How does a small helical protein hold on to a surface that is both greasy and positively charged? The target here, the regulatory protein RecX from a Crocinitomicaceae bacterium, presents a site where leucines and tyrosines lie among arginines. A binder has to cover the nonpolar parts while leaving the charged groups with partners or access to water. All structures and binding effects described here are computed, and only experiments could confirm them.

The target sequence is: MEWKEKIRHWCARCERSRSETKSKLNSLIASPREADEFLEILEKEGFINEERFMRAFIHDHFKLKNWGPRKLYHALLKKGCESHQIEENLALITPKEVRNALNQTIALRFTLYPDEHKTHRERLIRYLQNRGYTLDNILSALSRL

The starting design, a 63-residue minibinder, is: MKPTKKEKKEFIKWVKEDLKILVKAIEVFLEHIEKDGEINLEQLEMIYEDYSSIYLNARDFYR

Computed backbone of the complex, before any changes:
């Protein structure tokens, strides 16, 4: 009974993926069958919802941190989300929004690394790729500098 | 696979340049903190990401 209140409280603090919640349950109880049963109860009660988790994750990392779509995709895969659901949610991001996020990322980069596109172009491209942007988008953005 | 002496020398030069660039960025960041009176977490995260990239490249090279 104490572990049931603990898991509900843990889920209520932020959106949790189904996979993360299952791992947490397995750490709290020895019975995998009981853990799976309670995971379903948490979903029915609305303490977890995979679609809600993905939308919150994308808001927190795309809107607030300007992560590119490829970084978002791989991060959500690591959270145990299903590939087709990830693609559906990422498709809601428009190409214009991606370009704006990339431009903001480049602008922030230049506050600490001025002229990197001239002095260390490959370093800048690798950084932007690691932030989840495609090479095509990166080269297009750099051509307008 | 063990790197050649030439490959090792080139890798070390590359790491040294990355570190020098990072030091300059940290100095600029310190200036921004002094001017703004705030720590910009996005700039701090960027420094962390760059250092992490250098570490991962070195770890892979010496693996």
């Amino acid at each position: 009974m104490e572990w049931k209140e603990k898991i509900r409280h843990w889920c209520a603090r932020c959106e949790r993926s189904r996979s993360e919640t299952k791992s947490k349950l397995n750490s709290l109880i020895a019975s995998p069958r009981e853990a799976d049963e309670f995971l379903e109860i948490l979903e029915k009660e609305g303490f977890i919802n995979e679609e809600r988790f993905m939308r919150a994750f994308i808001h927190d990392h795309f809107k607030l941190k300007n992560w590119g779509p490829r970084k978002l995709y791989h991060a959500l895969l690591k959270k145990g989300c299903e590939s087709h659901q990830i693609e559906e949610n990422l498709a809601l991001i428009t190409p214009k929004e991606v370009r704006n996020a990339l431009n903001q990322t480049i602008a922030l980069r230049f506050t600490l690394y001025p002229d990197e596109h001239k002095t260390h172009r490959e370093r800048l491209i690798r950084y932007l790729q690691n932030r989840g942007y495609t090479l095509d988008n990166i080269l297009s953005a750099l051509s307008r500098l | 696979m063990k790197p050649t002496k030439k490959e090792k020398k080139e890798f070390i030069k590359w790491v040294k340049e990355d570190l020098k660039i990072l030091v300059k960025a940290i100095e600029v960041f310190l200036e921004h903190i002094e001017k703004d009176g705030e720590i910009n977490l996005e700039q701090l995260e960027m420094i962390y990401e760059d250092y992490s990239s250098i570490y991962l490249n070195a770890r892979d090279f010496y693996r």

Two binder helices meet the site. From the first, Glu17, Asp18 and Ile21 face the target's His120 and Arg123, while Ala25, Val28 and His32 run along its Thr111, Leu112 and Tyr113. From the second, Met46 spreads across the target's Leu108, Leu112 and their neighbors, and Glu49 and Asp50 pair with its Arg131 and Arg109. Each design is compared with the parent sequence, meaning the best one up to that point.

The first change is I21L, and the modelled interface improves. The binder's Ile21 lies against the target's Tyr113, His120 and Arg123, whereas leucine keeps only the histidine and arginine. The benefit therefore may come from shape: leucine branches farther from the backbone and generally sits more comfortably in a helix. Leu21 becomes part of the parent sequence.

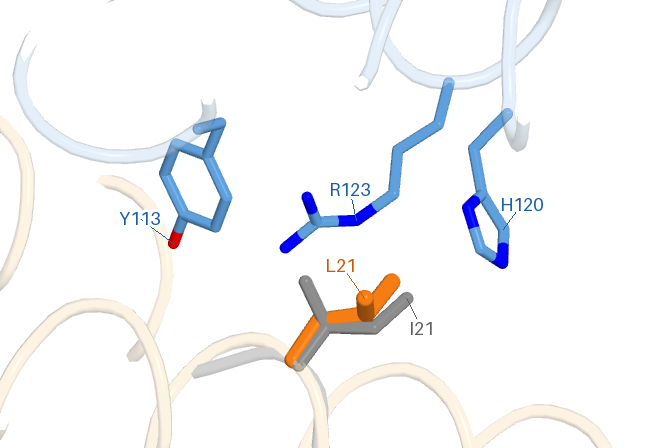
I21L beside the target's Tyr113, His120 and Arg123, with the old side chain in gray, the new one in orange and target residues in blue. These views use one predicted model apiece and draw its polar contacts as dashes; the description keeps to bonds found in a majority of the models.

L21V, at the same position, is computed to be unfavorable. Valine regains contact with the target's Tyr113 and keeps His120 and Arg123. Elsewhere, the binder's Asp18 and Asp50 gain salt bridges to Arg126 and Arg123, and its Phe29 reaches Leu112, although Asp50 stops resting against Tyr113. These mostly added contacts do not explain the decline. Valine, like isoleucine, branches right next to the backbone, which may suit this spot poorly. Leu21 stays.

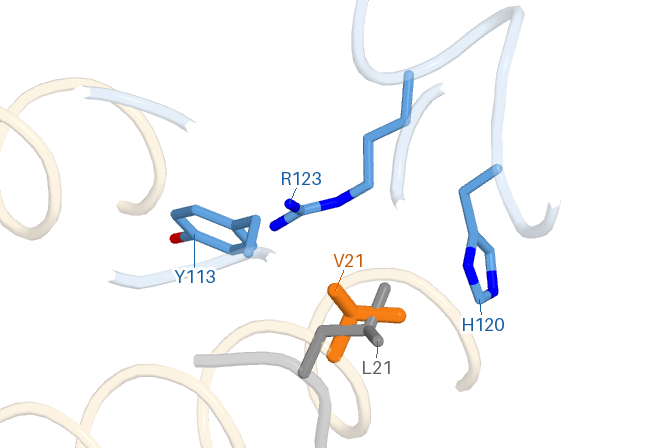
L21V with the target's Tyr113, His120 and Arg123.

With W14M/L21I/H32S/M46L, the modelled interface deteriorates. The binder's Trp14 and His32 lose their contacts with the target's Arg126 and Thr111 when replaced. Ile21 touches Tyr113 again, while Leu46 gives up the contact that methionine makes with that ring. Asp50 trades its salt bridge to Arg109 for one to Arg123. Returning to Ile21 undoes an earlier gain and probably contributes, but the four changes cannot be separated, and none is kept.

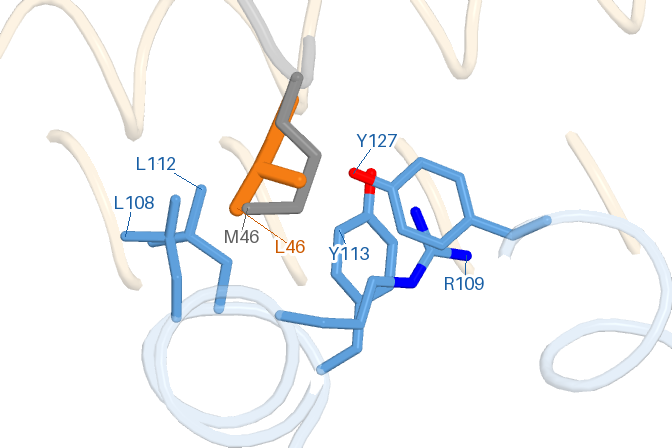
M46L among the target's Leu108, Arg109, Leu112, Tyr113 and Tyr127.

The combination E17Q/L22E/F29M/I47V is computed to be strongly unfavorable, leaving no reliable placement of the binder on the target. In the parent sequence, Glu17 hydrogen bonds to the target's His120, Ile47 rests on Leu112, and Leu22 and Phe29 only graze Tyr113 and Leu112. Side chains so lightly involved with the target may be holding the binder's own helices together, so putting a charge at position 22 could disturb the fold. That is only one possibility, and the whole set is dropped.

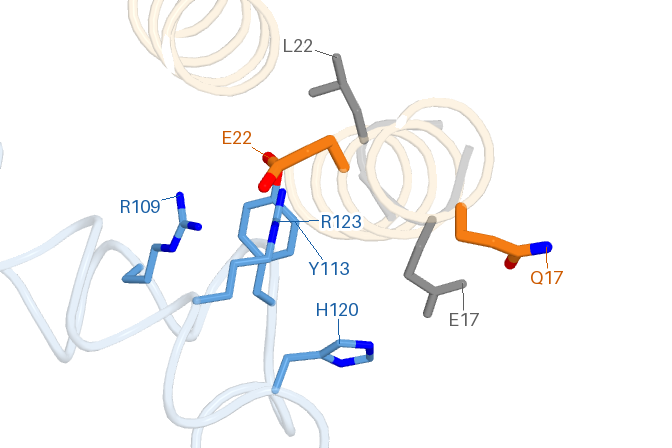
E17Q and L22E overlaid on the parent's pose, near the target's Arg109, Tyr113, His120 and Arg123.

D50H makes the modelled interface deteriorate sharply. The binder's Asp50, on the second helix, forms a salt bridge with the target's Arg109 and both touches and hydrogen bonds to Tyr113. Histidine preserves the tyrosine interactions but has no negative charge to offer the arginine. The Glu17 hydrogen bond to His120, the Leu21 contact with Arg123 and the Glu49 bridge to Arg131 also vanish. New contacts from the binder's Glu42 to Arg131 and Gln43 to Leu108 do not compensate. The carboxylate seems to help position the whole binder, and it stays.

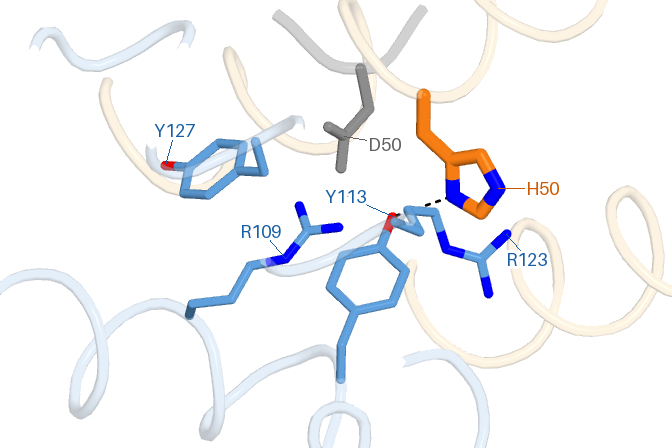
D50H facing the target's Arg109, Tyr113, Arg123 and Tyr127.

For L21Q, the computed result is essentially neutral. Glutamine lies against the target's His120 and Arg123 as leucine does, and adds a hydrogen bond to the histidine. This position can evidently take a polar tip, perhaps because glutamine also avoids branching next to the backbone. The new bond may simply repay the cost of taking an amide out of water. The parent sequence retains Leu21.

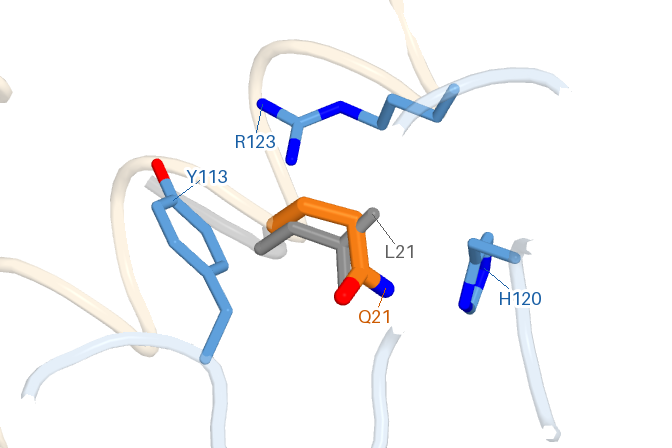
L21Q next to the target's Tyr113, His120 and Arg123.

R63Q leaves the modelled interface much as it is. This residue ends the binder chain, outside the helices, and neither arginine nor glutamine has a lasting contact with the target. Removing a positive charge so far from the site appears to matter little, and the change is not adopted.

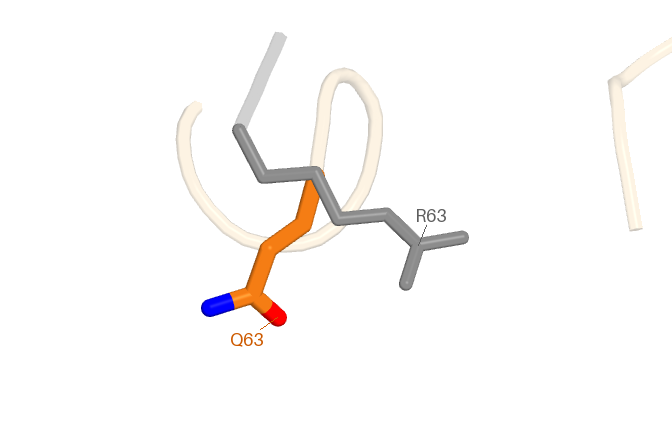
R63Q, with no target residue near enough to be drawn.

Under A25L/E42D/I47M/D50E, the modelled interface deteriorates severely, and no dependable bound arrangement emerges. All four positions touch the target in the parent sequence: Ala25 at Tyr113, Glu42 at Leu108, Ile47 at Leu112, and Asp50 at Arg109 and Tyr113. Leucine may need more room than the alanine leaves, and glutamate may carry the charge at position 50 too far out. Neither idea is tested alone here, and the design is set aside.

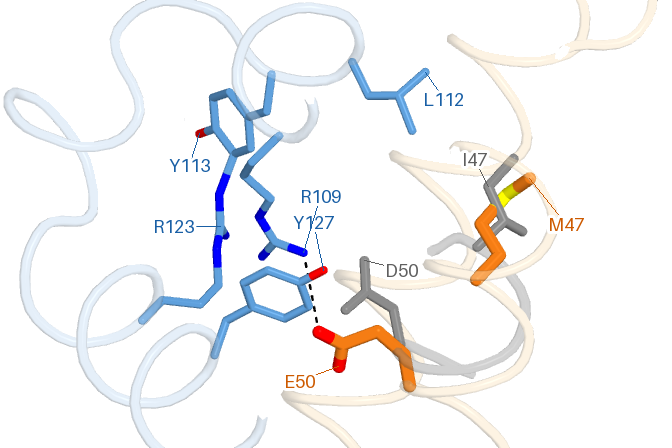
D50E and I47M with the target's Arg109, Leu112, Tyr113, Arg123 and Tyr127.

The change V28I is computed to make little difference. Both side chains reach from the first helix to the target's Leu112, and the binder's nearby Ala25 now touches that leucine too. There seems to be space for an extra carbon, but filling it brings no clear advantage, so Val28 remains.

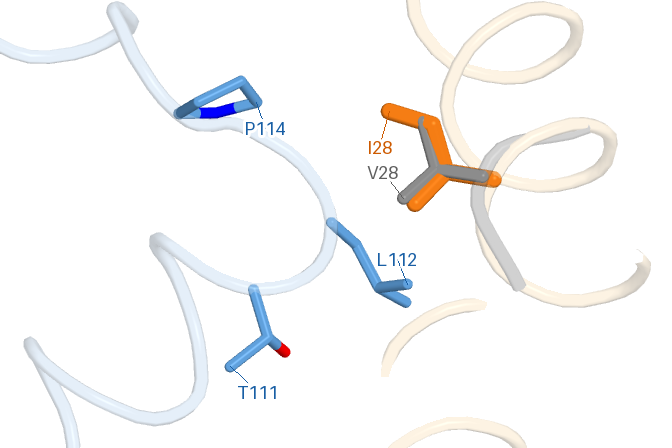
V28I alongside the target's Thr111, Leu112 and Pro114.

D50V is computed to be highly unfavorable, and the binder no longer has a well-defined position. Valine can provide neither the salt bridge to the target's Arg109 nor the hydrogen bond to Tyr113. Together with the histidine result, this suggests that the site needs a negative charge here and that nonpolar contact is no substitute. Asp50 is retained.

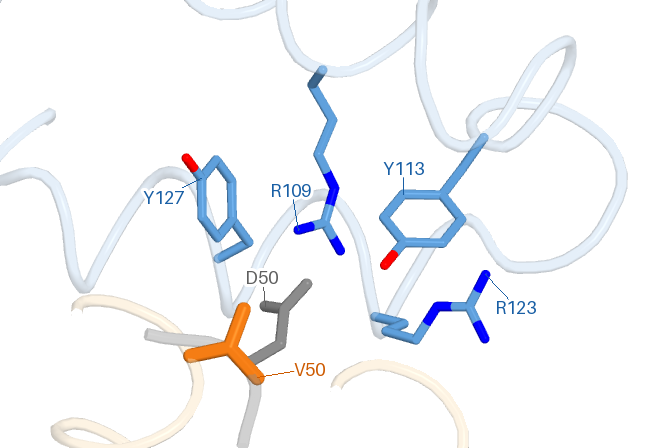
D50V near the target's Arg109, Tyr113, Arg123 and Tyr127.

With D18E/V28I/M46V/R59K, the modelled interface improves. The longer Glu18 keeps the salt bridge to the target's Arg123 and also lies along that side chain. Ile28 reaches Pro114 as well as Leu112. Val46 holds on to Leu108 and Leu112 but withdraws from Arg109, Tyr113 and Tyr127, while position 59 stays clear of the target. Meanwhile, the binder's Glu49 settles against Tyr127 and Arg131, and Asp50 adds a bridge to Arg123.

A smaller residue at position 46 may let the neighboring acids approach more closely. Still, only V28I has been tried alone, with little effect, so no single change can take the credit. All four enter the parent sequence.

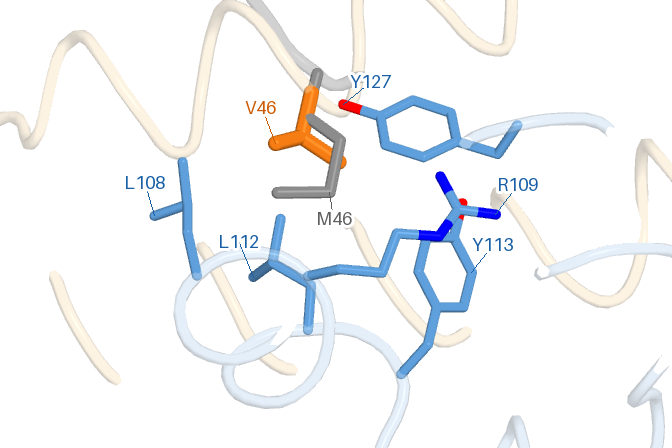
M46V with the target's Leu108, Arg109, Leu112, Tyr113 and Tyr127.

E17D/L22V/I28L/I47F is computed to be unfavorable. Asp17 loses the hydrogen bond to the target's His120, plausibly because it is shorter than glutamate. Val22 only brushes Tyr113 and Arg123, and Leu28 and Phe47 keep the partners of the residues they replace. The binder's Phe29 gains contact with Leu112, and His32 switches from resting on Thr111 to hydrogen bonding with its backbone. The lost His120 bond is a reasonable suspect, though it is not isolated. The parent sequence is unchanged.

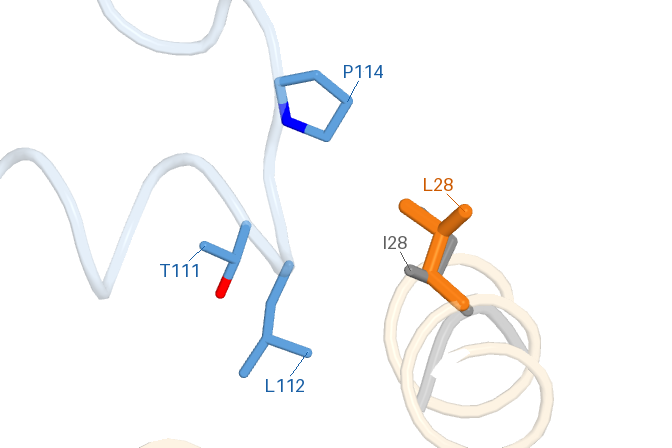
I28L beside the target's Thr111, Leu112 and Pro114.

The modelled interface deteriorates drastically with L21G/E42L/V46W/E49I, which yields no trustworthy pose. Glycine removes the side chain that meets the target's His120 and Arg123, and it tends to loosen helices. Tryptophan puts a large ring where valine fits against Leu108 and Leu112, and Leu42 replaces an acid next to Leu108. Isoleucine at position 49 can form neither the hydrogen bond to Tyr127 nor the salt bridge to Arg131. Several of these could do harm, and none is carried forward.

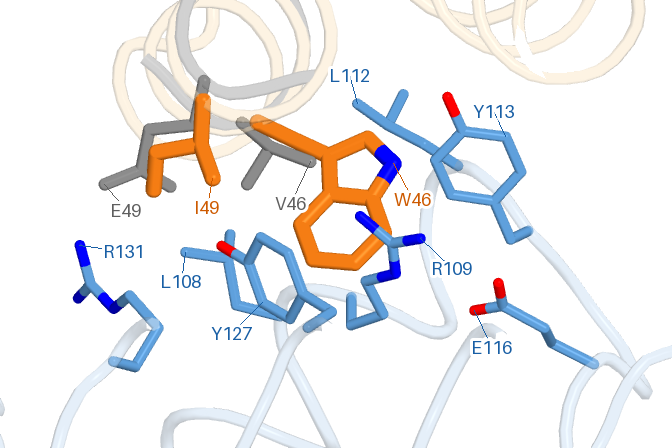
V46W and E49I superimposed on the parent's pose, with target residues including Leu108, Leu112, Tyr127 and Arg131.

R63Q, now made in the updated parent sequence, again has no appreciable computed effect. The end of the binder still makes no stable contact with the target in either form, so Arg63 stays.

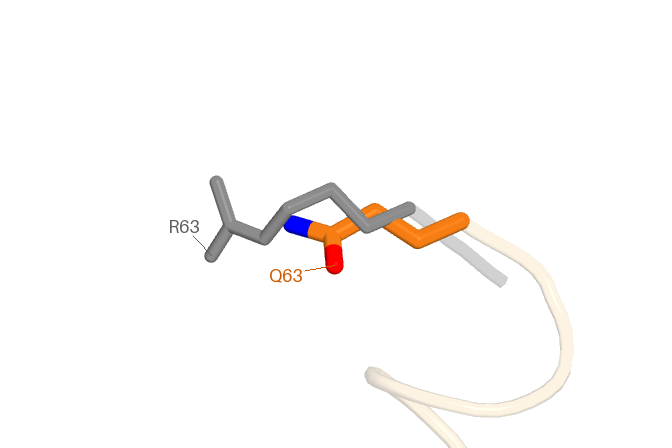
R63Q at the end of the binder, with no target residue within drawing distance.

A25K is computed to be very unfavorable, and the binder cannot be placed with any confidence. Ala25 tucks its methyl group against the target's Leu112 and Tyr113. Lysine probably crowds that close fit while bringing a positive charge toward a surface rich in arginine. Size and charge cannot be told apart here, although the earlier design containing Leu25 is consistent with a shortage of room. Ala25 is kept.

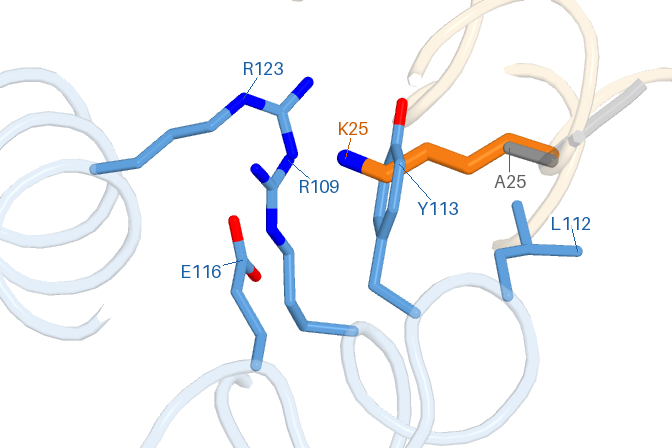
A25K laid over the parent's pose, near the target's Arg109, Leu112, Tyr113, Glu116 and Arg123.

With E42S, the modelled interface holds roughly steady. Serine touches the target's Leu108 just as glutamate does. The binder's Glu42 has no salt bridge in the parent sequence, which may explain why its charge is dispensable. With nothing gained, Glu42 remains.

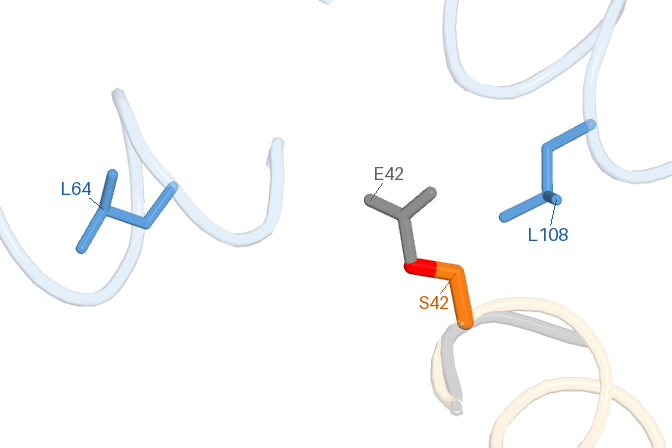
E42S near the target's Leu64 and Leu108.

The best design overall carries D18E/I21L/V28I/M46V/R59K. Its interface is confidently predicted and is computed to be more favorable than that of the starting design.

Its sequence is: MKPTKKEKKEFIKWVKEELKLLVKAIEIFLEHIEKDGEINLEQLEVIYEDYSSIYLNAKDFYR

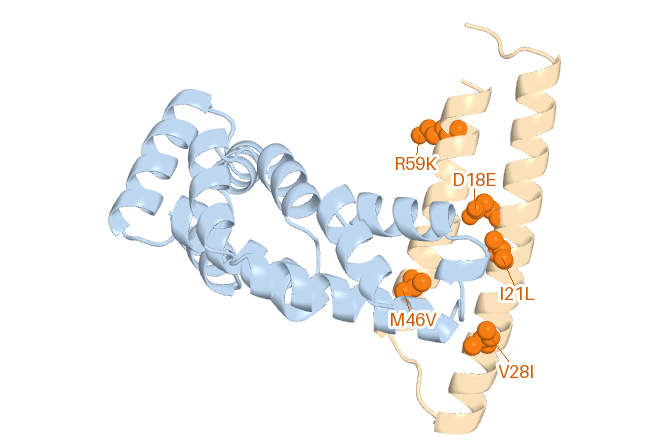
The whole final complex, with the target in pale blue, the binder in pale orange and side chains that differ from the start as orange spheres.

For this site, the predictions favor a compact nonpolar patch bordered by well-placed acids. The clearest preference is for aspartate at binder position 50, where it meets the target's Arg109, Arg123 and Tyr113. Glutamates at 17, 18 and 49 serve His120, Arg123 and the Tyr127 and Arg131 pair, though evidence for them comes only from contacts and combined changes. Around the target's Leu112, the favored design uses alanine at 25, isoleucine at 28 and 47, and valine at 46, with Gln43 hydrogen bonding to Thr111. Position 21 does best with leucine or glutamine, while 42 tolerates serine and 63 tolerates glutamine.

The predictions argue against removing the acid at 50, putting lysine at 25, or branching next to the backbone at 21. Less directly, they caution against bulky residues at 25 and 46. They also give no reason to chase extra contacts for their own sake, since a side chain that touches more of RecX can still make a poorer modelled interface.